# Reading an antibody interface on a surface-adhesin protein E-like domain

The starting design is an antibody Fv, with heavy and light chains, directed at a surface-adhesin protein E-like domain-containing protein from Betaproteobacteria.

Target sequence: MKKLCATLFALAATMAHAEWVKIDVKSSDQIERFIDPNRIRQSGPMNTMRRVWELSNLPTRMPNTARSIKSYIEYDCKDRRIRTIEEAFFSQHFAQGEPLAAMNQATKLGDWRDMGKGGADEMIFDRVCPSG

Starting design: VH: DVQLQESGPGLVKPSQSLSLTCSVTGYSFTTSINWNWIRQFPGNKLEWMGYIDDDGITGYNPSLKNRVSITRDTSKNQFFLKLNSVTAEDTARYYCTRTRLGISYWGQGTLVTVSA VL: DIVMTQSQKFMSTSVGDRVSITCKASQNIRGVLAWYQQKPGQSPKLLIYSASTRHTGVPDRFTGSGSGTDFTLTINNMKSEDLADYFCQQQYIGPSTFGAGTKLELK

Co-folded model of the target and the binder:
């Protein structure tokens, strides 16, 4: 019966980052980037969009003292665009520690933008969107 | 309540080093703190100079990187600014600040004049 | 470096007015923006952080809004004690940077 699913759950249970899967980004900015594959949601008309929780672990602290960013991102798989639905900033890596004051406003909710070439956005898009 | 107080010489000659002390009181030990130096020039322009954090890690404004260093003495609740090779353009009011989770507290500031 | 632009250096206003001070970032700063008030002879005092969160003790007449690159500090029912310089600061990417300031003056 679901041998692969049981194996994946067992491996996730033994790893320190059971919910976050790292994205191998070619960039040298030293930001570690992750997605949560267990919380990918289909959205939009005809389910052509994907909503993904993403995490960035910063190598150095932001001026506001955040060390990680947890973002809810929507990918338009048809038109190859992305937008940020909401973000939260945390004082420690992996969205641990104290959250900074509320992310009540999604930055430019509904504002679509193009993906960068060869970056984390495109890699995540290829992973969560159906291939042609 | 956290209180910060700057101290140091108010007059420095060109080509010498500027050294300032920030004394911190009312501090409760906690994490996720940046201890910053910020200066305000005549004409009110503000410039962030750099920080030292609660782990002792520093970050500097690239425009000042070769001249600025920030250190701390945790046993005395103090942190320090050193700015080398000063010129008249470094004349400003120097503030020490504490930032935690987006909230910043500022000292009163100390005026430093660089003059021959 | 992220450039923070306050296009109005001076703004004339009257007691009781609604005043809006703008700040524009040269790139998306994800709402990680602070507003400060500075009166003559005083250090800057934090009003708003994270674009819209009032710091403790700041009167309700001060509100922050905006996202991405365009931010606004609004003072409703302006009072004479609100005559000051106002600065925005991005706290997103080092080096942290400030706008040049906006001075509120009486008409």
């Amino acid at each position: 019966m679901k041998k692969l699913c049981a194996t994946l759950f067992a491996l996730a249970a033994t790893m320190a980052h059971a919910e976050w899967v790292k994205i191998d980004v070619k960039s040298s900015d030293q930001i570690e980037r992750f997605i949560d594959p267990n919380r990918i949601r289909q959205s939009g008309p005809m389910n052509t969009m994907r909503r993904v929780w993403e995490l960035s672990n910063l190598p150095t602290r932001m001026p506001n003292t955040a060390r990680s960013i947890k973002s809810y991102i929507e990918y338009d798989c048809k038109d190859r665009r992305i937008r940020t639905i909401e973000e939260a900033f945390f004082s420690q890596h992996f969205a641990q520690g104290e959250p900074l004051a509320a992310m009540n406003q999604a930055t430019k909710l509904g504002d679509w933008r193009d993906m960068g070439k060869g970056g984390a956005d495109e890699m995540i898009f290829d992973r969560v969107c159906p291939s042609g | 309540d956290v209180q910060l107080q700057e101290s140091g010489p108010g007059l420095v000659k060109p080509s010498q080093s500027l050294s300032l002390t920030c004394s911190v009181t009312g501090y409760s030990f906690t994490t996720s703190i940046n201890w910053n130096w910020i200066r305000q020039f005549p004409g009110n322009k503000l410039e962030w100079m750099g920080y030292i954090d609660d782990d002792g890690i520093t970050g500097y404004n690239p425009s000042l990187k070769n001249r600025v260093s920030i250190t701390r003495d945790t046993s005395k609740n103090q942190f320090f600014l050193k700015l080398n090779s000063v010129t008249a353009e470094d004349t400003a009011r120097y503030y020490c600040t504490r930032t935690r989770l987006g909230i910043s507290y500022w000292g009163q500031g100390t005026l430093v004049t660089v003059s021959a | 470096d992220i450039v923070m632009t306050q296009s109005q250096k001076f703004m004339s206003t009257s007691v009781g007015d609604r005043v809006s001070i703008t700040c524009k970032a040269s790139q998306n700063i994800r709402g990680v923006l602070a507003w400060y008030q500075q009166k003559p002879g005083q250090s800057p005092k934090l009003l708003i952080y994270s674009a819209s969160t009032r710091h403790t003790g700041v009167p309700d007449r001060f509100t922050g809004s905006g996202s991405g690159t365009d931010f606004t500090l609004t003072i409703n029912n302006m009072k004479s004690e609100d005559l000051a310089d106002y600065f925005c600061q991005q706290q997103y990417i080092g080096p942290s940077t400030f706008g040049a300031g906006t001075k509120l003056e009486l008409k």

Numbering runs sequentially along each chain. Every structure and binding change here is computed, with no confirmation by measurement.

The Fv sits across the target loop from Arg61 to Thr65. Heavy Leu101, heavy Gly102 and light Gln91 form backbone hydrogen bonds with target Asn64, while the light chain covers target Met62 and Pro63. Around this center, heavy aspartates 53 to 55 pair with target Arg61 and Arg67, heavy Arg100 with target Glu98, and light Arg30 with target Glu87. Each trial modifies the running best, initially this design.

## Trial 1

Changing light tyrosine 92 to glycine and light serine 96 to alanine would impair recognition. True?

Prediction: True, and severely.

In CDR-L3, Tyr92 rests against target Met62 and Ser96 against target Pro63. The variant has no reliable pose. Trimming both side chains probably removes support for the target loop.

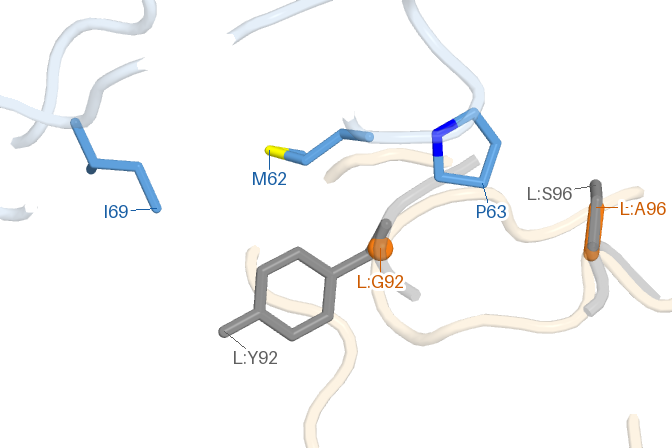
Light Tyr92 to Gly and Ser96 to Ala are overlaid on the earlier pose near target Met62 and Pro63, with old side chains gray, new ones orange and target residues blue. Dashes in these pictures mark polar contacts in a single prediction; only those that persist from model to model count as bonds in the text.

## Trial 2

What is the expected outcome of heavy arginine 100 to leucine with heavy leucine 101 to isoleucine?

Prediction: Probably much diminished binding.

These CDR-H3 residues supply the salt bridge to target Glu98 and packing against target Glu98 and Leu100. The variant cannot be placed confidently. Lost charge or branching beside the backbone could be responsible.

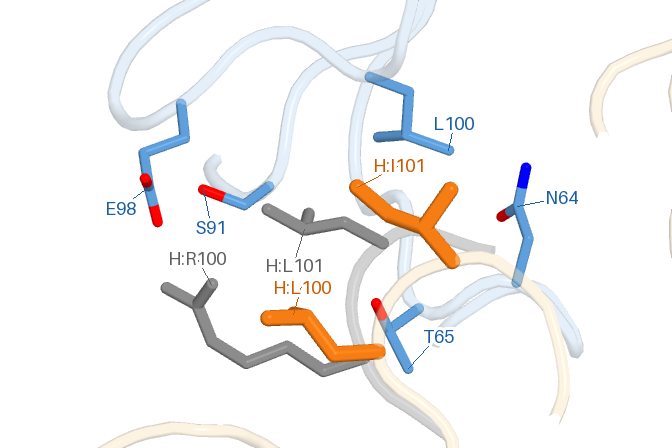
Heavy Arg100 to Leu and Leu101 to Ile are overlaid on the earlier pose near target Asn64, Glu98 and Leu100.

## Trial 3

How would you summarise the consequence of heavy aspartate 54 to phenylalanine?

Prediction: Reduced binding.

Asp54 in CDR-H2 forms a salt bridge with target Arg61. Phenylalanine cannot balance that charge, which may explain why the pose becomes uncertain.

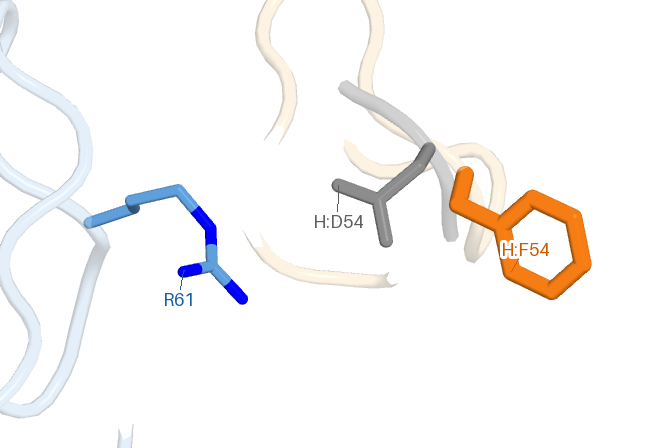
Heavy Asp54 to Phe is shown with target Arg61.

## Trial 4

Heavy serine 32 to leucine with light serine 52 to proline: keep or toss?

Prediction: Toss; binding worsens sharply.

Heavy Ser32 in CDR-H1 hydrogen-bonds through its backbone to target Thr65, while light Ser52 in CDR-L2 only grazes target Gln105. No dependable pose emerges. Leucine might crowd the interface, or proline might distort its loop.

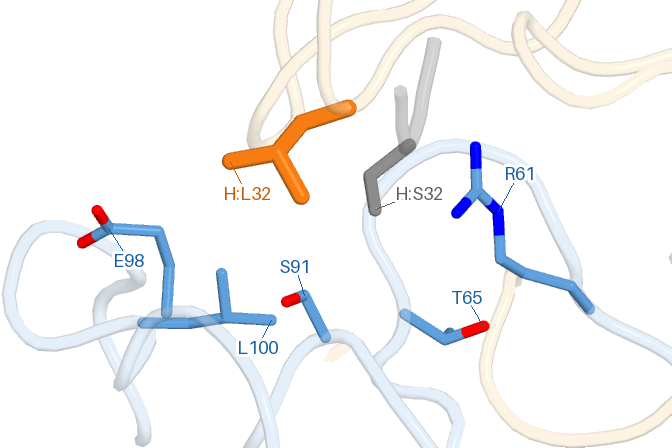
Heavy Ser32 to Leu is shown near target Arg61, Thr65 and Glu98.

## Trial 5

Is there any binding penalty from light serine 96 to threonine?

Prediction: None; it brings a bonus.

Both residues touch target Pro63, and threonine's extra methyl group plausibly improves the fit against that ring. Heavy Asn34 also gains a hydrogen bond to target Arg61. This becomes the running best.

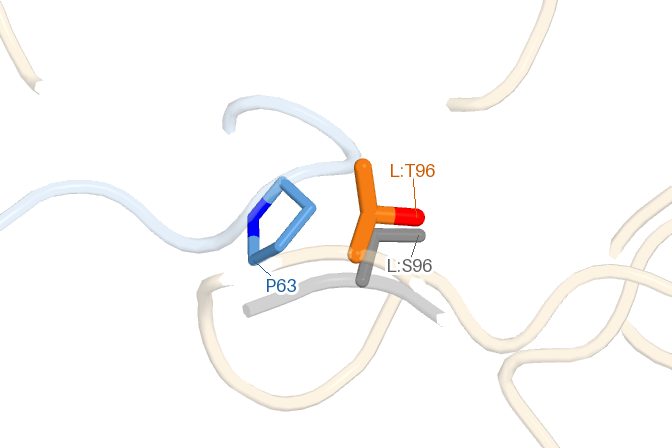
Light Ser96 to Thr is shown with target Pro63.

## Trial 6

If the running best acquires light valine 32 to tryptophan and light tyrosine 92 to valine, which way does binding move?

Prediction: Far downward, most likely.

Val32 in CDR-L1 nestles among target Met62, Asn64, Phe89 and Met103, and Tyr92 also covers Met62. The variant lacks a trustworthy pose. Tryptophan may overfill this patch, or valine may leave a gap.

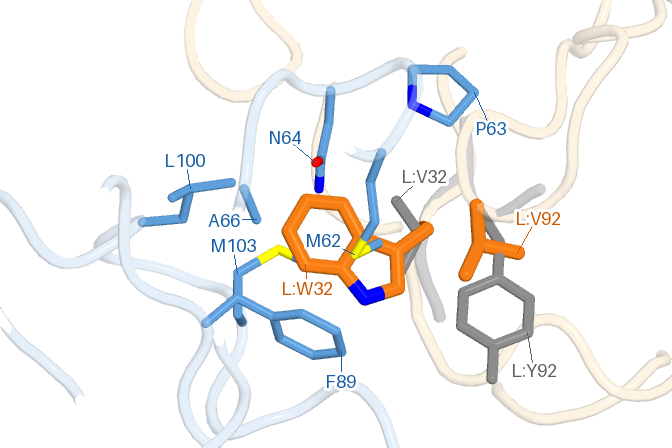
Light Val32 to Trp and Tyr92 to Val are overlaid on the earlier pose near target Met62, Asn64 and Phe89.

## Trial 7

Changing light glycine 94 to leucine would impair recognition. True?

Prediction: Not true; recognition stays about steady.

Leucine packs against target Pro63, which glycine hardly reaches. Heavy Ile33 and Asn34 lose hydrogen bonds to target Arg61, while heavy Asn34 and Tyr51 gain others to the target backbone. The exchange seems to even out, and leucine is not retained.

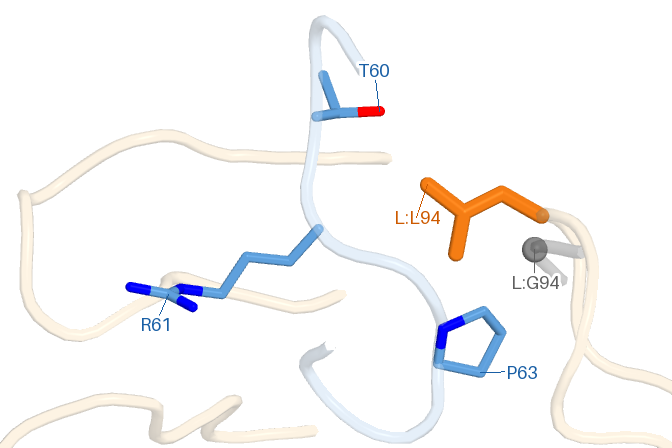
Light Gly94 to Leu is shown with target Thr60, Arg61 and Pro63.

## Trial 8

What should we expect from heavy isoleucine 33 to valine?

Prediction: Probably diminished binding.

The backbone of Ile33 hydrogen-bonds to target Arg61, whereas valine merely brushes target Arg61 and Thr65. In this setting, the larger side chain may help position the backbone.

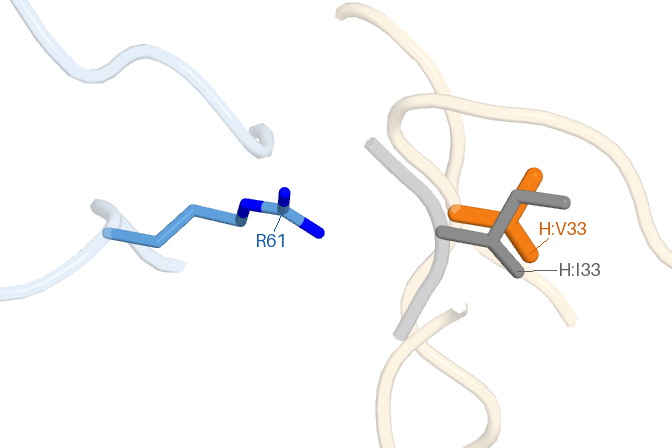
Heavy Ile33 to Val is shown with target Arg61.

## Trial 9

How would you sum up heavy aspartate 53 to tryptophan with light serine 50 to glycine?

Prediction: Greatly reduced binding.

Heavy Asp53 lies against target Arg61 in a salt bridge, and light Ser50 contacts target Ala102. No convincing pose remains. Replacing an acid with a bulky ring is a plausible cause, though glycine may contribute.

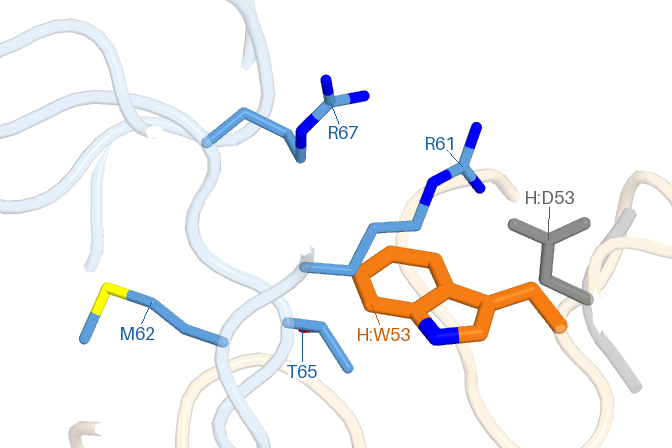
Heavy Asp53 to Trp is shown near target Arg61, Thr65 and Arg67.

## Trial 10

Heavy asparagine 34 to valine: keep or toss?

Prediction: Toss; binding worsens.

Valine preserves the packing on target Thr65, which heavy Thr99 now joins, but cannot make asparagine's hydrogen bond to target Arg61. The bond from heavy Ile33 to Arg61 also disappears. Losing both without polar replacements probably explains the decline.

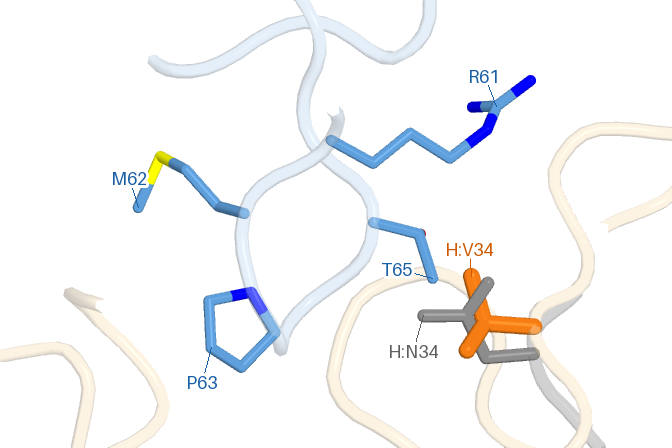
Heavy Asn34 to Val is shown with target Arg61, Met62 and Thr65.

## Trial 11

Does heavy leucine 101 to phenylalanine carry a binding penalty?

Prediction: Yes, a large one.

Leu101 bonds through its backbone to target Asn64 and Thr65 and fits against target Ser91, Glu98 and Leu100. With phenylalanine, no pose is reliable, so contacts cannot show why. A wholly nonpolar ring may suit this partly polar site poorly.

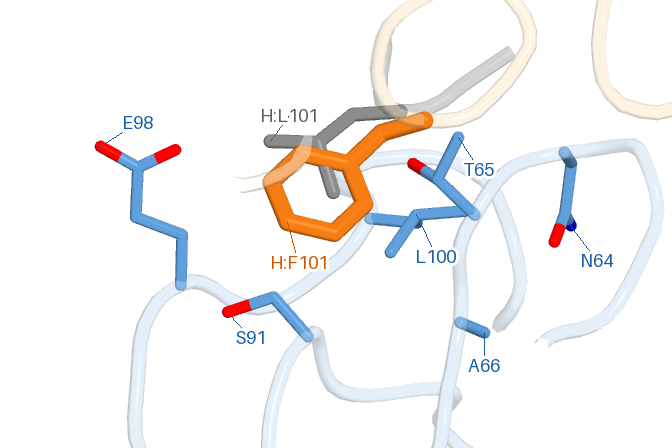
Heavy Leu101 to Phe is overlaid on the earlier pose near target Ser91, Glu98 and Leu100.

## Trial 12

Suppose we change heavy glycine 102 to threonine and light threonine 53 to alanine. Where does binding go?

Prediction: Steeply downward, most likely.

Heavy Gly102 pairs backbone to backbone with target Asn64, while light Thr53 scarcely meets target Ala102. The variant's placement is uncertain. The close approach to Asn64 may need glycine, although the substitutions are not separated.

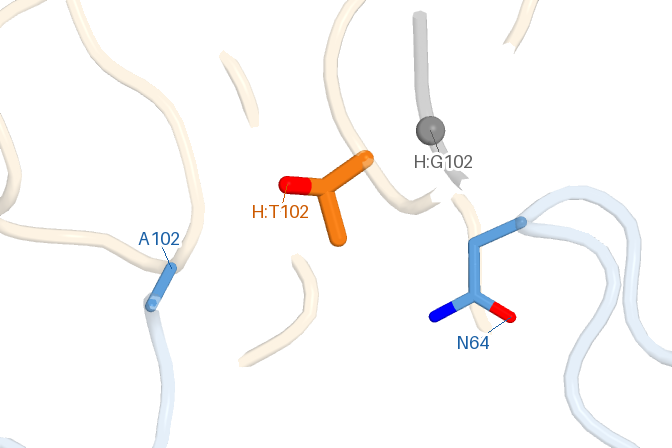
Heavy Gly102 to Thr is shown with target Asn64 and Ala102.

## Trial 13

Changing heavy leucine 101 to histidine and light glycine 94 to asparagine would impair recognition. True?

Prediction: Not true; recognition improves.

Histidine keeps leucine's backbone bonds and its packing on target Glu98 and Leu100, while asparagine adds packing on target Pro63. Heavy Asn34 switches its hydrogen bond from target Arg61 to the Met62 backbone, and heavy Ile33 and Asp53 loosen their contact with Arg61. Histidine's polar ring may suit the neighboring glutamate, but either substitution could drive the gain. Both enter the running best.

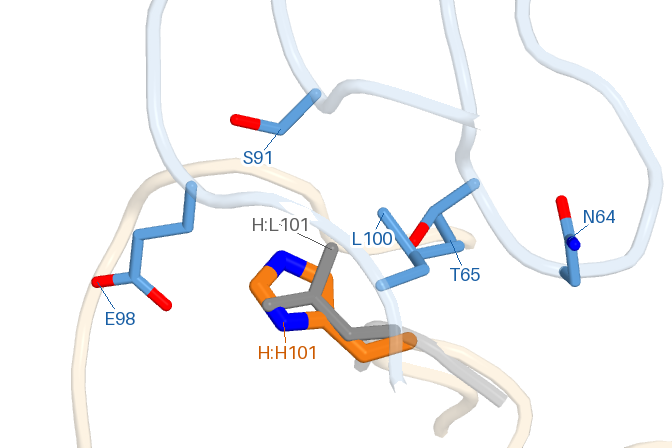
Heavy Leu101 to His is shown with target Asn64, Thr65, Glu98 and Leu100.

## Trial 14

What is the likely outcome of heavy histidine 101 to tyrosine?

Prediction: Probably weaker binding.

Tyrosine retains histidine's contacts and also reaches target Ser91, but heavy Arg100 loses its salt bridge to target Glu98. The longer side chain may disturb that pair.

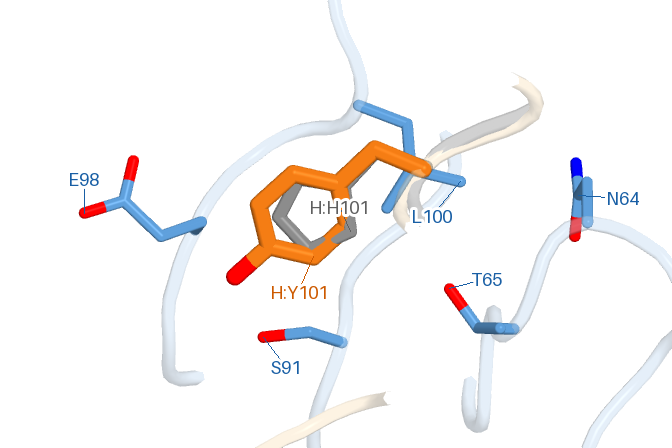
Heavy His101 to Tyr is shown with target Ser91, Glu98 and Leu100.

## Trial 15

What is the overall consequence of heavy aspartate 55 to glutamate with light valine 32 to leucine?

Prediction: Enhanced binding.

Heavy Asp55 has only marginal contact with target Arg61 and Arg67 by now, and the longer glutamate forms salt bridges with both. Light Leu32 keeps valine's contact with target Phe89 and trades Met62 and Asn64 for Ala102. Heavy Ser32 and Tyr51 gain hydrogen bonds to target Thr65 and the Arg61 backbone, respectively. The pair joins the running best, with individual contributions unresolved.

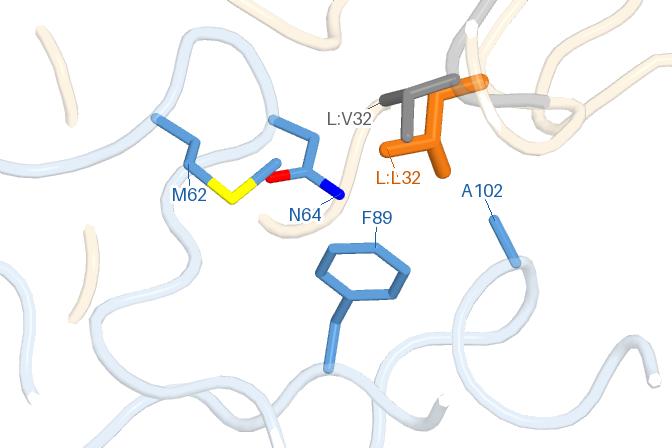
Light Val32 to Leu is shown with target Met62, Asn64, Phe89 and Ala102.

## Trial 16

Heavy isoleucine 33 to valine with heavy asparagine 34 to valine: keep or toss?

Prediction: Either; binding is essentially unaffected.

Each was unfavorable alone, but the hydrogen bonds they removed then are already absent. Position 33 stays peripheral, and Val34 still packs on target Arg61 and Thr65. However, the bond to the target Met62 backbone is lost, as are those just gained by heavy Ser32 and Tyr51, so contacts do not fully explain the tie. The running best stands.

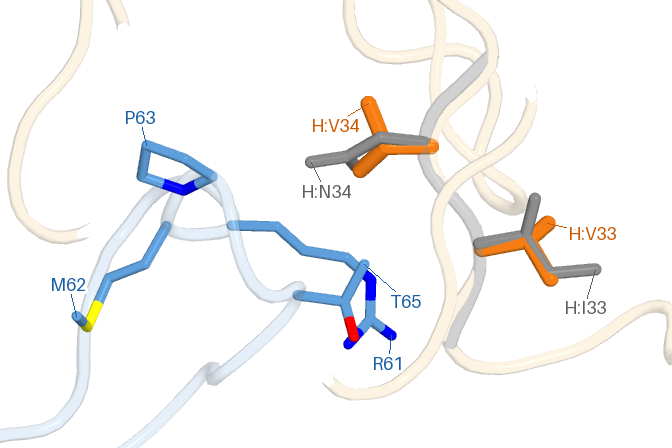
Heavy Ile33 to Val and Asn34 to Val are shown with target Arg61, Met62 and Thr65.

## What the target wants

The overall best comes from trial 15 and carries heavy Glu55 and His101 with light Leu32, Asn94 and Thr96. It is predicted to bind far better than the start, with moderate confidence in its interface.

Final design: VH: DVQLQESGPGLVKPSQSLSLTCSVTGYSFTTSINWNWIRQFPGNKLEWMGYIDDEGITGYNPSLKNRVSITRDTSKNQFFLKLNSVTAEDTARYYCTRTRHGISYWGQGTLVTVSA VL: DIVMTQSQKFMSTSVGDRVSITCKASQNIRGLLAWYQQKPGQSPKLLIYSASTRHTGVPDRFTGSGSGTDFTLTINNMKSEDLADYFCQQQYINPTTFGAGTKLELK

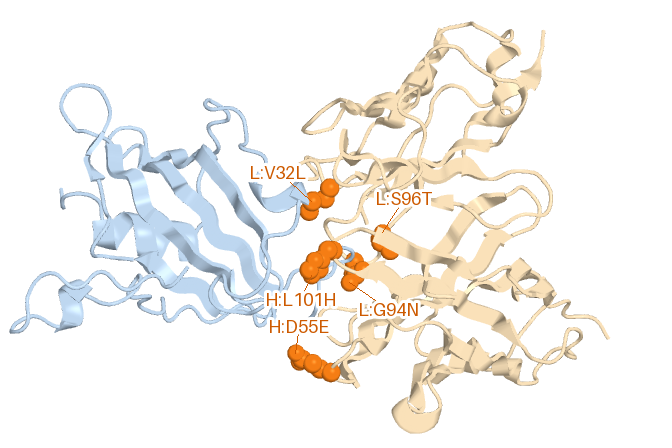
The final complex shows the target in pale blue, the binder in pale orange and the side chains changed from the start as orange spheres.

The predictions favor preserving the backbone bonds from heavy 101, heavy 102 and light 91 to target Asn64. They favor acids at heavy 53 to 55, facing target Arg61 and Arg67, and arginine at heavy 100 opposite target Glu98. Heavy His101 also hydrogen-bonds to that glutamate in the final model.

On the light chain, they favor Thr96 and Asn94 against target Pro63, Tyr92 over target Met62 and Phe89, and a medium aliphatic residue at position 32.

They disfavor phenylalanine at heavy 54 and either phenylalanine or tyrosine at heavy 101. Paired trials also caution against shrinking light Tyr92, enlarging heavy Ser32 or Gly102, and placing tryptophan at heavy 53 or light 32. Tolerance for valine at heavy 33 and 34 appears to depend on the surrounding design.